# Design review: an antibody Fv against an Aquificota PepSY-type protein

The starting design is an antibody Fv directed at the peptidase propeptide and YPEB domain-containing protein from Aquificota. The target sequence may represent a single domain.

Target: MLFQKSFWLNLVLLVGFSFSCPASISIEDAIRIAKPYVGEVIHSSKGQSKKTGECYYRVRGTEGTALIDAKDGKLIRFYRSR

Starting design: VH: QVQLTESGPGLVAPSQSLSITCTVSGFSLTYYVDHWVRQPPGKGLEWLVVISPIGNTYYNSALKSRLSISKDNSKSQVFLKMNSLQTDDTAMYYCARLYLTWYWGQGTTLTVSS VL: DIELTQSPATLSVTPGDSVSLSCRASQSVSNSLHWYQQKSHESPRLLIKYANRLESGIPSRFSGSGSGTDFTLSINSVETEDFGMYFCQQDTRYPITFGGGTKLEIK

Co-folded model of the target and the binder:
Amino acid sequence: MLFQKSFWLNLVLLVGFSFSCPASISIEDAIRIAKPYVGEVIHSSKGQSKKTGECYYRVRGTEGTALIDAKDGKLIRFYRSR
Amino acid sequence: QVQLTESGPGLVAPSQSLSITCTVSGFSLTYYVDHWVRQPPGKGLEWLVVISPIGNTYYNSALKSRLSISKDNSKSQVFLKMNSLQTDDTAMYYCARLYLTWYWGQGTTLTVSS
Amino acid sequence: DIELTQSPATLSVTPGDSVSLSCRASQSVSNSLHWYQQKSHESPRLLIKYANRLESGIPSRFSGSGSGTDFTLSINSVETEDFGMYFCQQDTRYPITFGGGTKLEIK
């Protein structure tokens, strides 16, 4: 298995295909911002808008789910449970 | 830059109510989370309550029956009310705001004494 | 509630000494453990967030380590401005809780 081929392929894939989108805040920051909306956190993940390509954090908790902008930490949306 | 300033009555008698205002300057208020924390003289910090930008609240359960929090985003103010004060409610009261980091006020002293 | 136990209660040291302060949680807080300094008549000052991330403007002689339940704040070569109270704080779940503090004082 050739690391040089895998390296170039991985480099191209990382630059062109990567899930990474610009984020100025960490998932931990997003969770802390989201807690007053969602209560006890159950699950969190990073997502990317298909329409805009922008990153967000999805934080789901006992009281609902918050979408937090990954660049500036603003609340994009809150969905209350039930 | 960012400043939080608490204002309150200073001295109150037992059984009275406390009303403290936190005034915030230096940034937009619509997505920040506001907390109240107190510190009795010579003791540690006790978290009281949080309010979200949309009004979700979580109270310290030991004090919940006596506390209320509200905010006025148009005035950049957060309000703490505590009923049925006793001498052990004597403390420094801080407002604190979370965004990407914490911003603390300088605190305001409450003394509960006859 | 998650109880945070700090030890020792007091550390008496000479400037230039290196020290470690302990914080233990009654249940896991993952990395959601933060360290504060508080000097007399001042509000708390954040030093370390998320167990080991130095806050902007804090001297590099401060560092943090640990995860889960056992956490350490380290100060390499204590300076005279470092004397005061040190608190740990968790925000994994409500209520937010603080440790009882460690007083760092001059010997």

Every structure and outcome here is computed, with none measured in an assay. HC and LC mark the binder's heavy and light chains, and unprefixed residues belong to the target. Numbering is sequential along each chain.

The Fv sits over a helical stretch of the target. LC Tyr50 lies against Glu28, Asp29 and Arg32, while LC Arg53 forms a salt bridge with Glu28 and LC Asp91 forms one with Arg32. CDR-H2 covers Pro36 and Tyr37, CDR-H3 reaches Ile25, Arg32 and Asp72, and HC Tyr31 rests on Lys74.

## Trial 1: tyrosine in place of HC Trp102, methionine in place of LC Arg53

This variant is predicted to bind far worse than the starting design, which remains the running best. HC Trp102 only grazes Arg32, whereas LC Arg53 pairs with Glu28, a salt bridge that neutral methionine cannot form. Losing it may matter, but the variant has no reliable pose and neither replacement is tested alone.

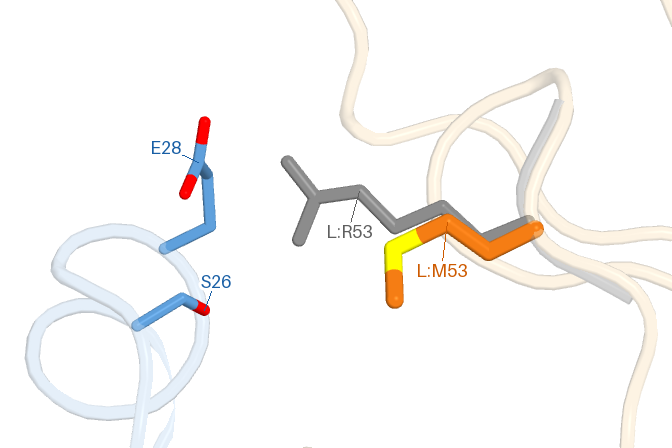
Methionine (orange) in place of LC Arg53 (gray), overlaid on the earlier pose, with target Ser26 and Glu28 in blue. Throughout, dashed lines are the polar contacts of just the one model drawn; the description keeps to bonds found in a majority of the models.

## Trial 2: aspartate in place of HC Tyr31, tyrosine in place of HC Asn56

The variant loses much of its predicted affinity and is set aside. HC Tyr31 leans on Lys74, and HC Asn56 hydrogen-bonds to Arg80 and the backbone of Pro36 and Tyr37. A bulky ring might disrupt that polar network, but the variant cannot be placed with confidence, so the cause stays open.

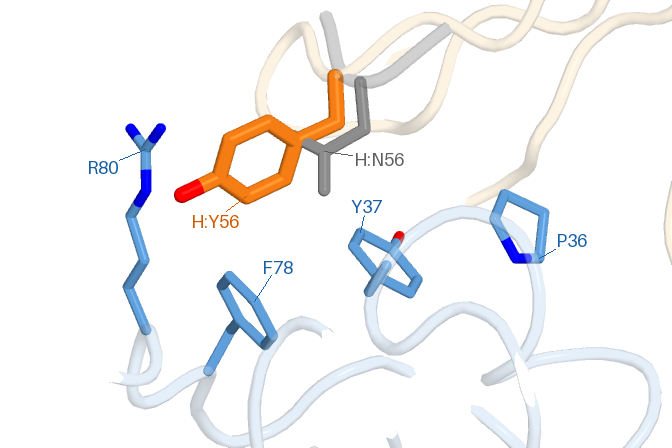
Tyrosine in place of HC Asn56, with Pro36, Tyr37, Phe78 and Arg80.

## Trial 3: threonine in place of HC Ser52

Modelling suggests that this replacement greatly hinders recognition of the target, so the starting design stands. HC Ser52 sits against Pro36 and Tyr37. Threonine's extra methyl group may not fit this version of the loop, though no dependable pose shows a clash.

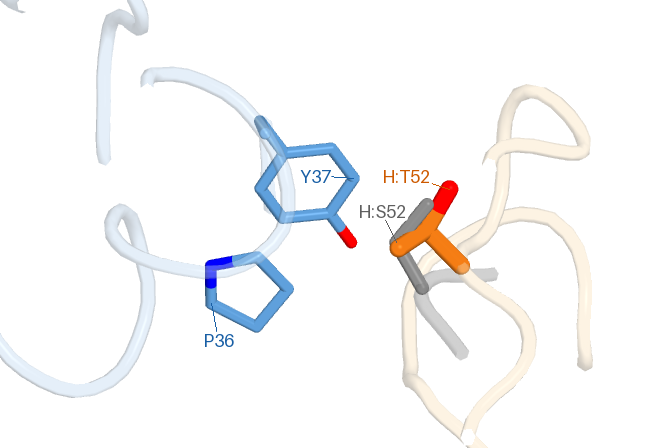
Threonine in place of HC Ser52, with Pro36 and Tyr37.

## Trial 4: proline in place of HC Leu100

Given proline here, the variant is expected to surpass the running best in binding, and it is carried forward. Leucine touches Ile25, while proline also reaches Asp29 and Ile33. Its compact, rigid ring plausibly seats CDR-H3 against the helix.

HC Tyr99 takes over packing against Arg32 from HC Leu98 and cedes its hydrogen bond with the Asp72 backbone to HC Tyr32. LC Ser32 gains a hydrogen bond to Arg32, and HC Val33 leaves Pro36.

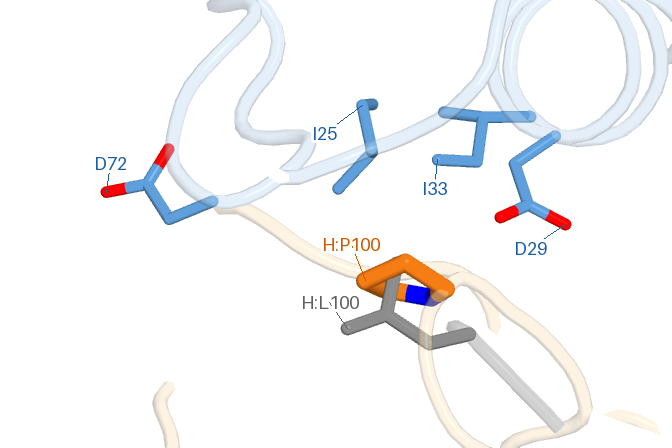
Proline in place of HC Leu100, with Ile25, Asp29, Ile33 and Asp72.

## Trial 5: leucine in place of HC Ile54, arginine in place of HC Tyr58

Between the running best and this variant, the better predicted binder is the variant, so both replacements are kept. HC Leu54 retains Tyr37 and trades Phe78 for Leu75. HC Arg58 lies against Pro36 like the tyrosine, but adds a hydrogen bond to its backbone and a salt bridge with Glu63. That charge pairing is a plausible contributor, although it is not isolated.

Elsewhere, HC Asn56 loses its bond to the Pro36 backbone and settles against Tyr37, while LC Asn31 gains a hydrogen bond to Glu28.

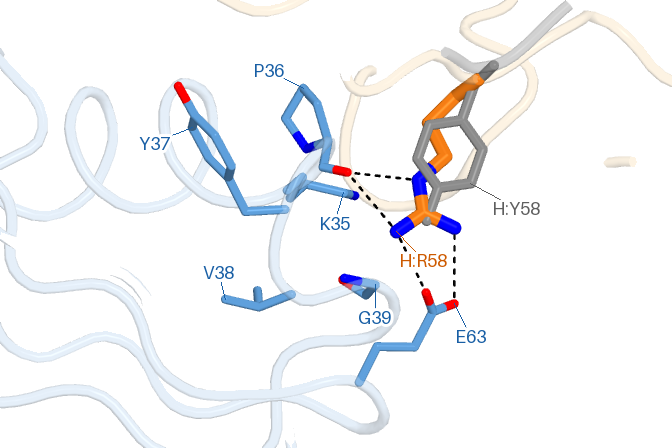
Arginine in place of HC Tyr58, with Lys35 through Gly39 and Glu63.

## Trial 6: phenylalanine in place of HC Leu54, tyrosine in place of HC Arg58

This binder should bind far less avidly than the running best and is dropped. HC Phe54 leaves Tyr37 to lie along Leu75, Ile76, Arg77 and Phe78. HC Tyr58 still touches Pro36 but lacks the backbone hydrogen bond and the Glu63 salt bridge. Broader contact apparently fails to offset these losses, though either replacement could be responsible.

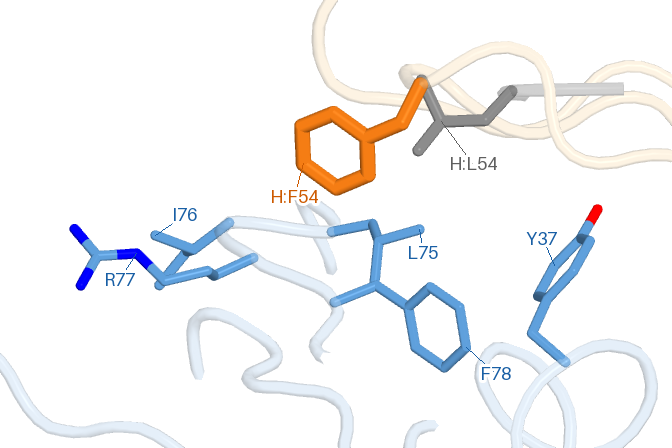
Phenylalanine in place of HC Leu54, with Tyr37 and Leu75 through Phe78.

## Trial 7: serine in place of HC Asn56

The prediction for the serine variant is that it binds worse, so asparagine stays. HC Asn56 rests against Tyr37, whereas serine only brushes Pro36 and Tyr37. It is probably too short to fill the space, and new Tyr37 contacts from HC Pro53 and the HC Leu54 backbone do not appear to compensate.

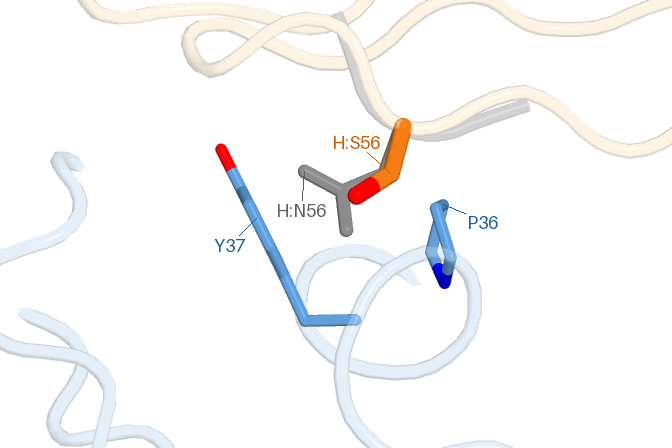
Serine in place of HC Asn56, with Pro36 and Tyr37.

## Trial 8: threonine in place of HC Ser52

The threonine variant gains predicted affinity and becomes the running best. HC Ser52 by now touches only Tyr37, and threonine adds Pro36, plausibly through its methyl group. The same replacement fares very badly in trial 3. The intervening changes at HC positions 54, 58 and 100 may seat the binder so that the methyl has room.

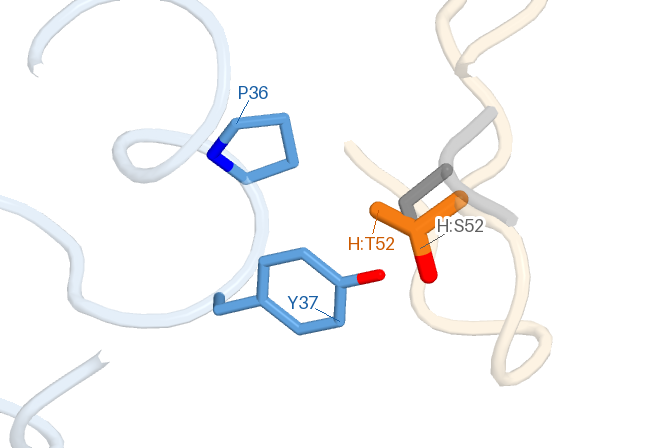
Threonine in place of HC Ser52, with Pro36 and Tyr37.

## Trial 9: leucine in place of LC Tyr50

Modelling suggests that leucine hinders recognition, and tyrosine is retained. LC Tyr50 lies on Glu28 and Asp29, hydrogen-bonding to both the side chain and backbone of Asp29. Leucine touches Glu28 and Arg32 but has no hydroxyl to make those bonds, which likely explains the decline. HC Pro100 also loses touch with Asp29.

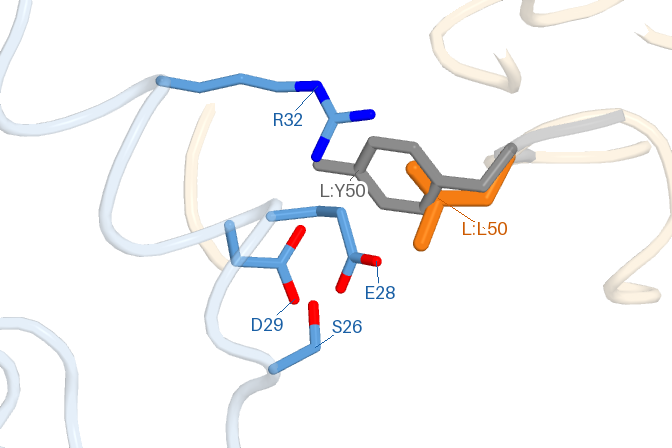
Leucine in place of LC Tyr50, with Ser26, Glu28, Asp29 and Arg32.

## Trial 10: leucine in place of HC Pro100

With leucine restored, the variant is expected to fall short of the running best, so proline stays. Contact narrows from Ile25 and Asp29 to Ile25 alone. HC Tyr99 leaves Arg32 and Ile33, and HC Tyr32 loses its bond to Asp72. This largely reverses trial 4, supporting the idea that proline organizes its neighbors.

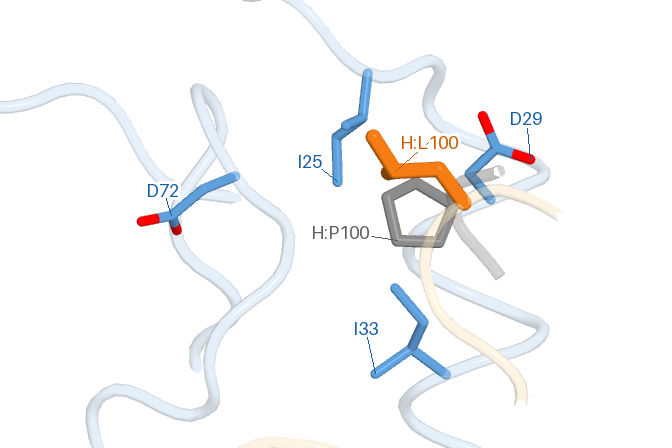
Leucine in place of HC Pro100, with Ile25, Asp29, Ile33 and Asp72.

## Trial 11: leucine in place of HC Thr52, arginine in place of LC Asn31

Of the two designs, the running best is by far the better predicted binder and remains in place. HC Leu52 still meets Pro36 and Tyr37, but HC Val50 loses Pro36 and HC Asn56 loses Tyr37, perhaps through crowding. LC Arg31 merely skims Glu28, where asparagine makes a hydrogen bond. Either change could account for the drop.

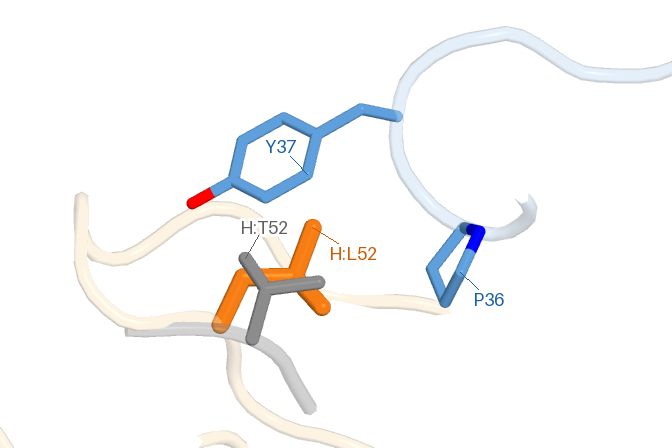
Leucine in place of HC Thr52, with Pro36 and Tyr37.

## Trial 12: aspartate in place of HC Tyr31, asparagine in place of HC Thr101

This binder should bind more avidly than the running best, and both replacements are carried forward. HC Asp31 keeps the contact with Lys74 and adds a salt bridge. Neither residue at HC position 101 steadily touches the target, but the adjacent HC Pro100 gains Ile33, so an indirect contribution is possible.

Aspartate's acceptance here casts suspicion on HC Tyr56 in trial 2, although the backgrounds differ.

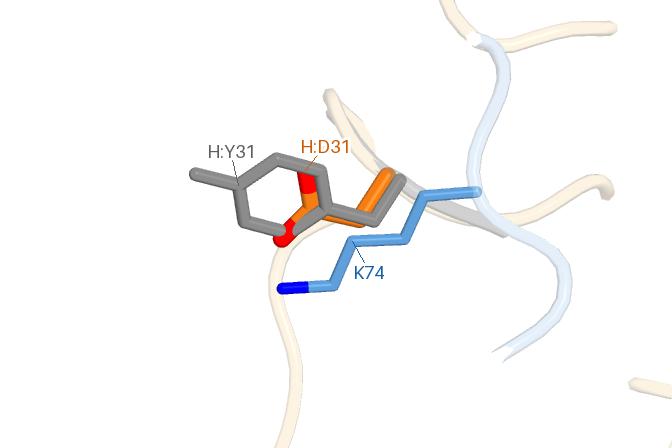
Aspartate in place of HC Tyr31, with Lys74.

## Trial 13: asparagine in place of HC Thr52, lysine in place of LC Tyr94

For this pair, the computed result is far worse binding, and neither replacement is kept. HC Thr52 contacts Pro36 and Tyr37, while LC Tyr94 lies along Lys35. Asparagine could pack less well, and lysine could repel Lys35, but without a trustworthy pose both ideas are conjecture.

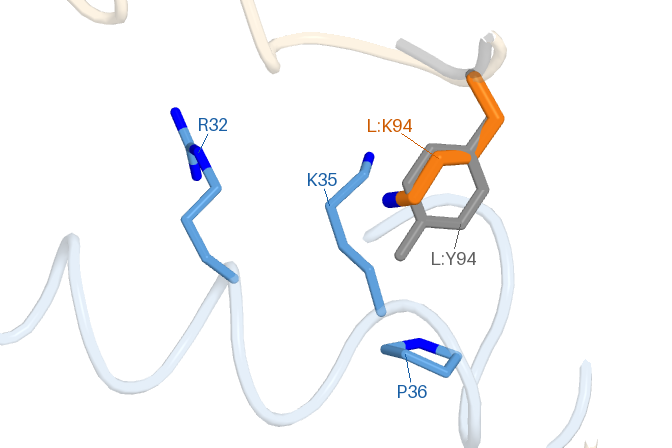
Lysine in place of LC Tyr94, overlaid on the earlier pose, with Arg32, Lys35 and Pro36.

## Trial 14: arginine in place of both HC Pro100 and LC Ser32

The double arginine variant loses predicted affinity and is set aside. HC Arg100 touches Ser24 and Ile25 but gives up Asp29 and Ile33, and HC Tyr99 again leaves Arg32 and Ile33. LC Arg32 exchanges serine's hydrogen bond to target Arg32 for one to the Glu28 backbone and touches Ile31, but brings its positive charge near Lys35. Lost packing and repulsion may both contribute.

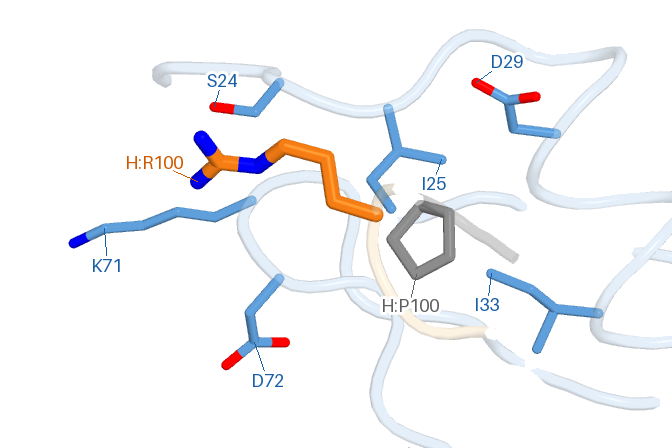
Arginine in place of HC Pro100, with Ser24, Ile25, Asp29, Ile33, Lys71 and Asp72.

## Trial 15: glutamate in place of HC Asn56, lysine in place of HC Arg58

Modelling suggests that this pair leaves recognition about the same, so the running best stands. HC Glu56 keeps Tyr37 and adds a salt bridge with Arg80. HC Lys58 preserves the Pro36 packing and Glu63 salt bridge but loses the backbone hydrogen bond. The effects may cancel, or both may be small.

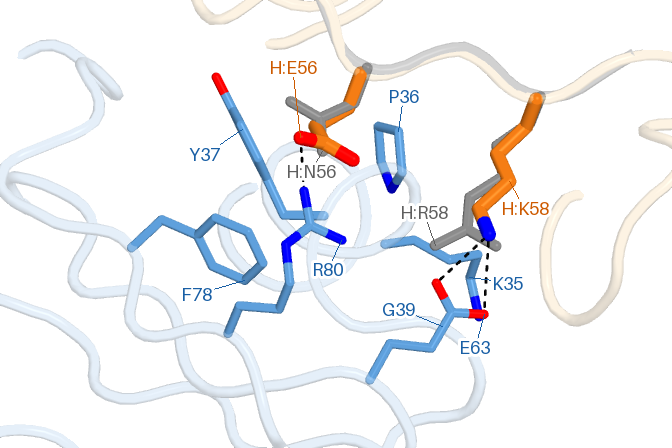
Glutamate in place of HC Asn56 and lysine in place of HC Arg58, with target residues including Pro36, Tyr37, Glu63 and Arg80.

## The final design

The overall best is the design from trial 12, predicted to bind far better than the start and with a confidently modelled interface. It carries HC Asp31, HC Thr52, HC Leu54, HC Arg58, HC Pro100 and HC Asn101, with the light chain unchanged.

Final design: VH: QVQLTESGPGLVAPSQSLSITCTVSGFSLTDYVDHWVRQPPGKGLEWLVVITPLGNTRYNSALKSRLSISKDNSKSQVFLKMNSLQTDDTAMYYCARLYPNWYWGQGTTLTVSS VL: DIELTQSPATLSVTPGDSVSLSCRASQSVSNSLHWYQQKSHESPRLLIKYANRLESGIPSRFSGSGSGTDFTLSINSVETEDFGMYFCQQDTRYPITFGGGTKLEIK

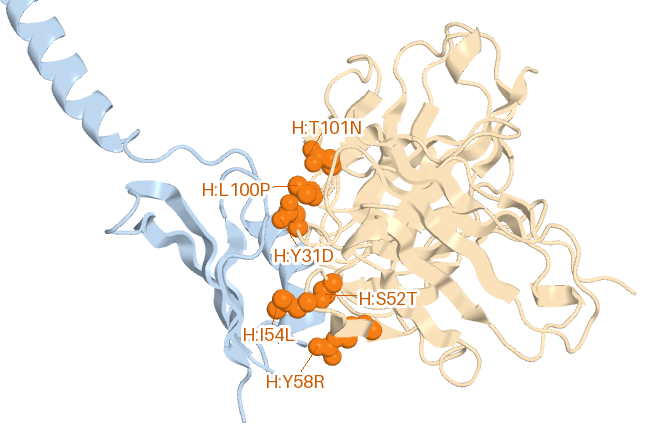
The final complex, with the target pale blue, the binder pale orange and side chains that differ from the start as orange spheres.

## What this target wants from a binder

The predictions favor compact side chains against the helical stretch. The clearest case is proline at HC 100, meeting Ile25, Asp29 and Ile33. Threonine at HC 52 suits Pro36 and Tyr37, but only in the later background. Beside Tyr37, the favored designs have leucine at HC 54 and a medium-sized polar residue at HC 56.

Around this core, the predictions favor complementary charges: aspartate at HC 31 for Lys74, and arginine or possibly lysine at HC 58 for Glu63, though both preferences come from paired replacements. Tyrosine at LC 50 supplies hydrogen bonds to Asp29, while LC Arg53 and LC Asp91 keep their salt bridges with Glu28 and Arg32.

Single replacements argue against leucine at HC 100 or LC 50 and against serine at HC 56. Paired ones warn, less specifically, against leucine or asparagine at HC 52, aromatic rings at HC 54 or HC 56, removing the charge at LC 53, and adding positive charge near Lys35.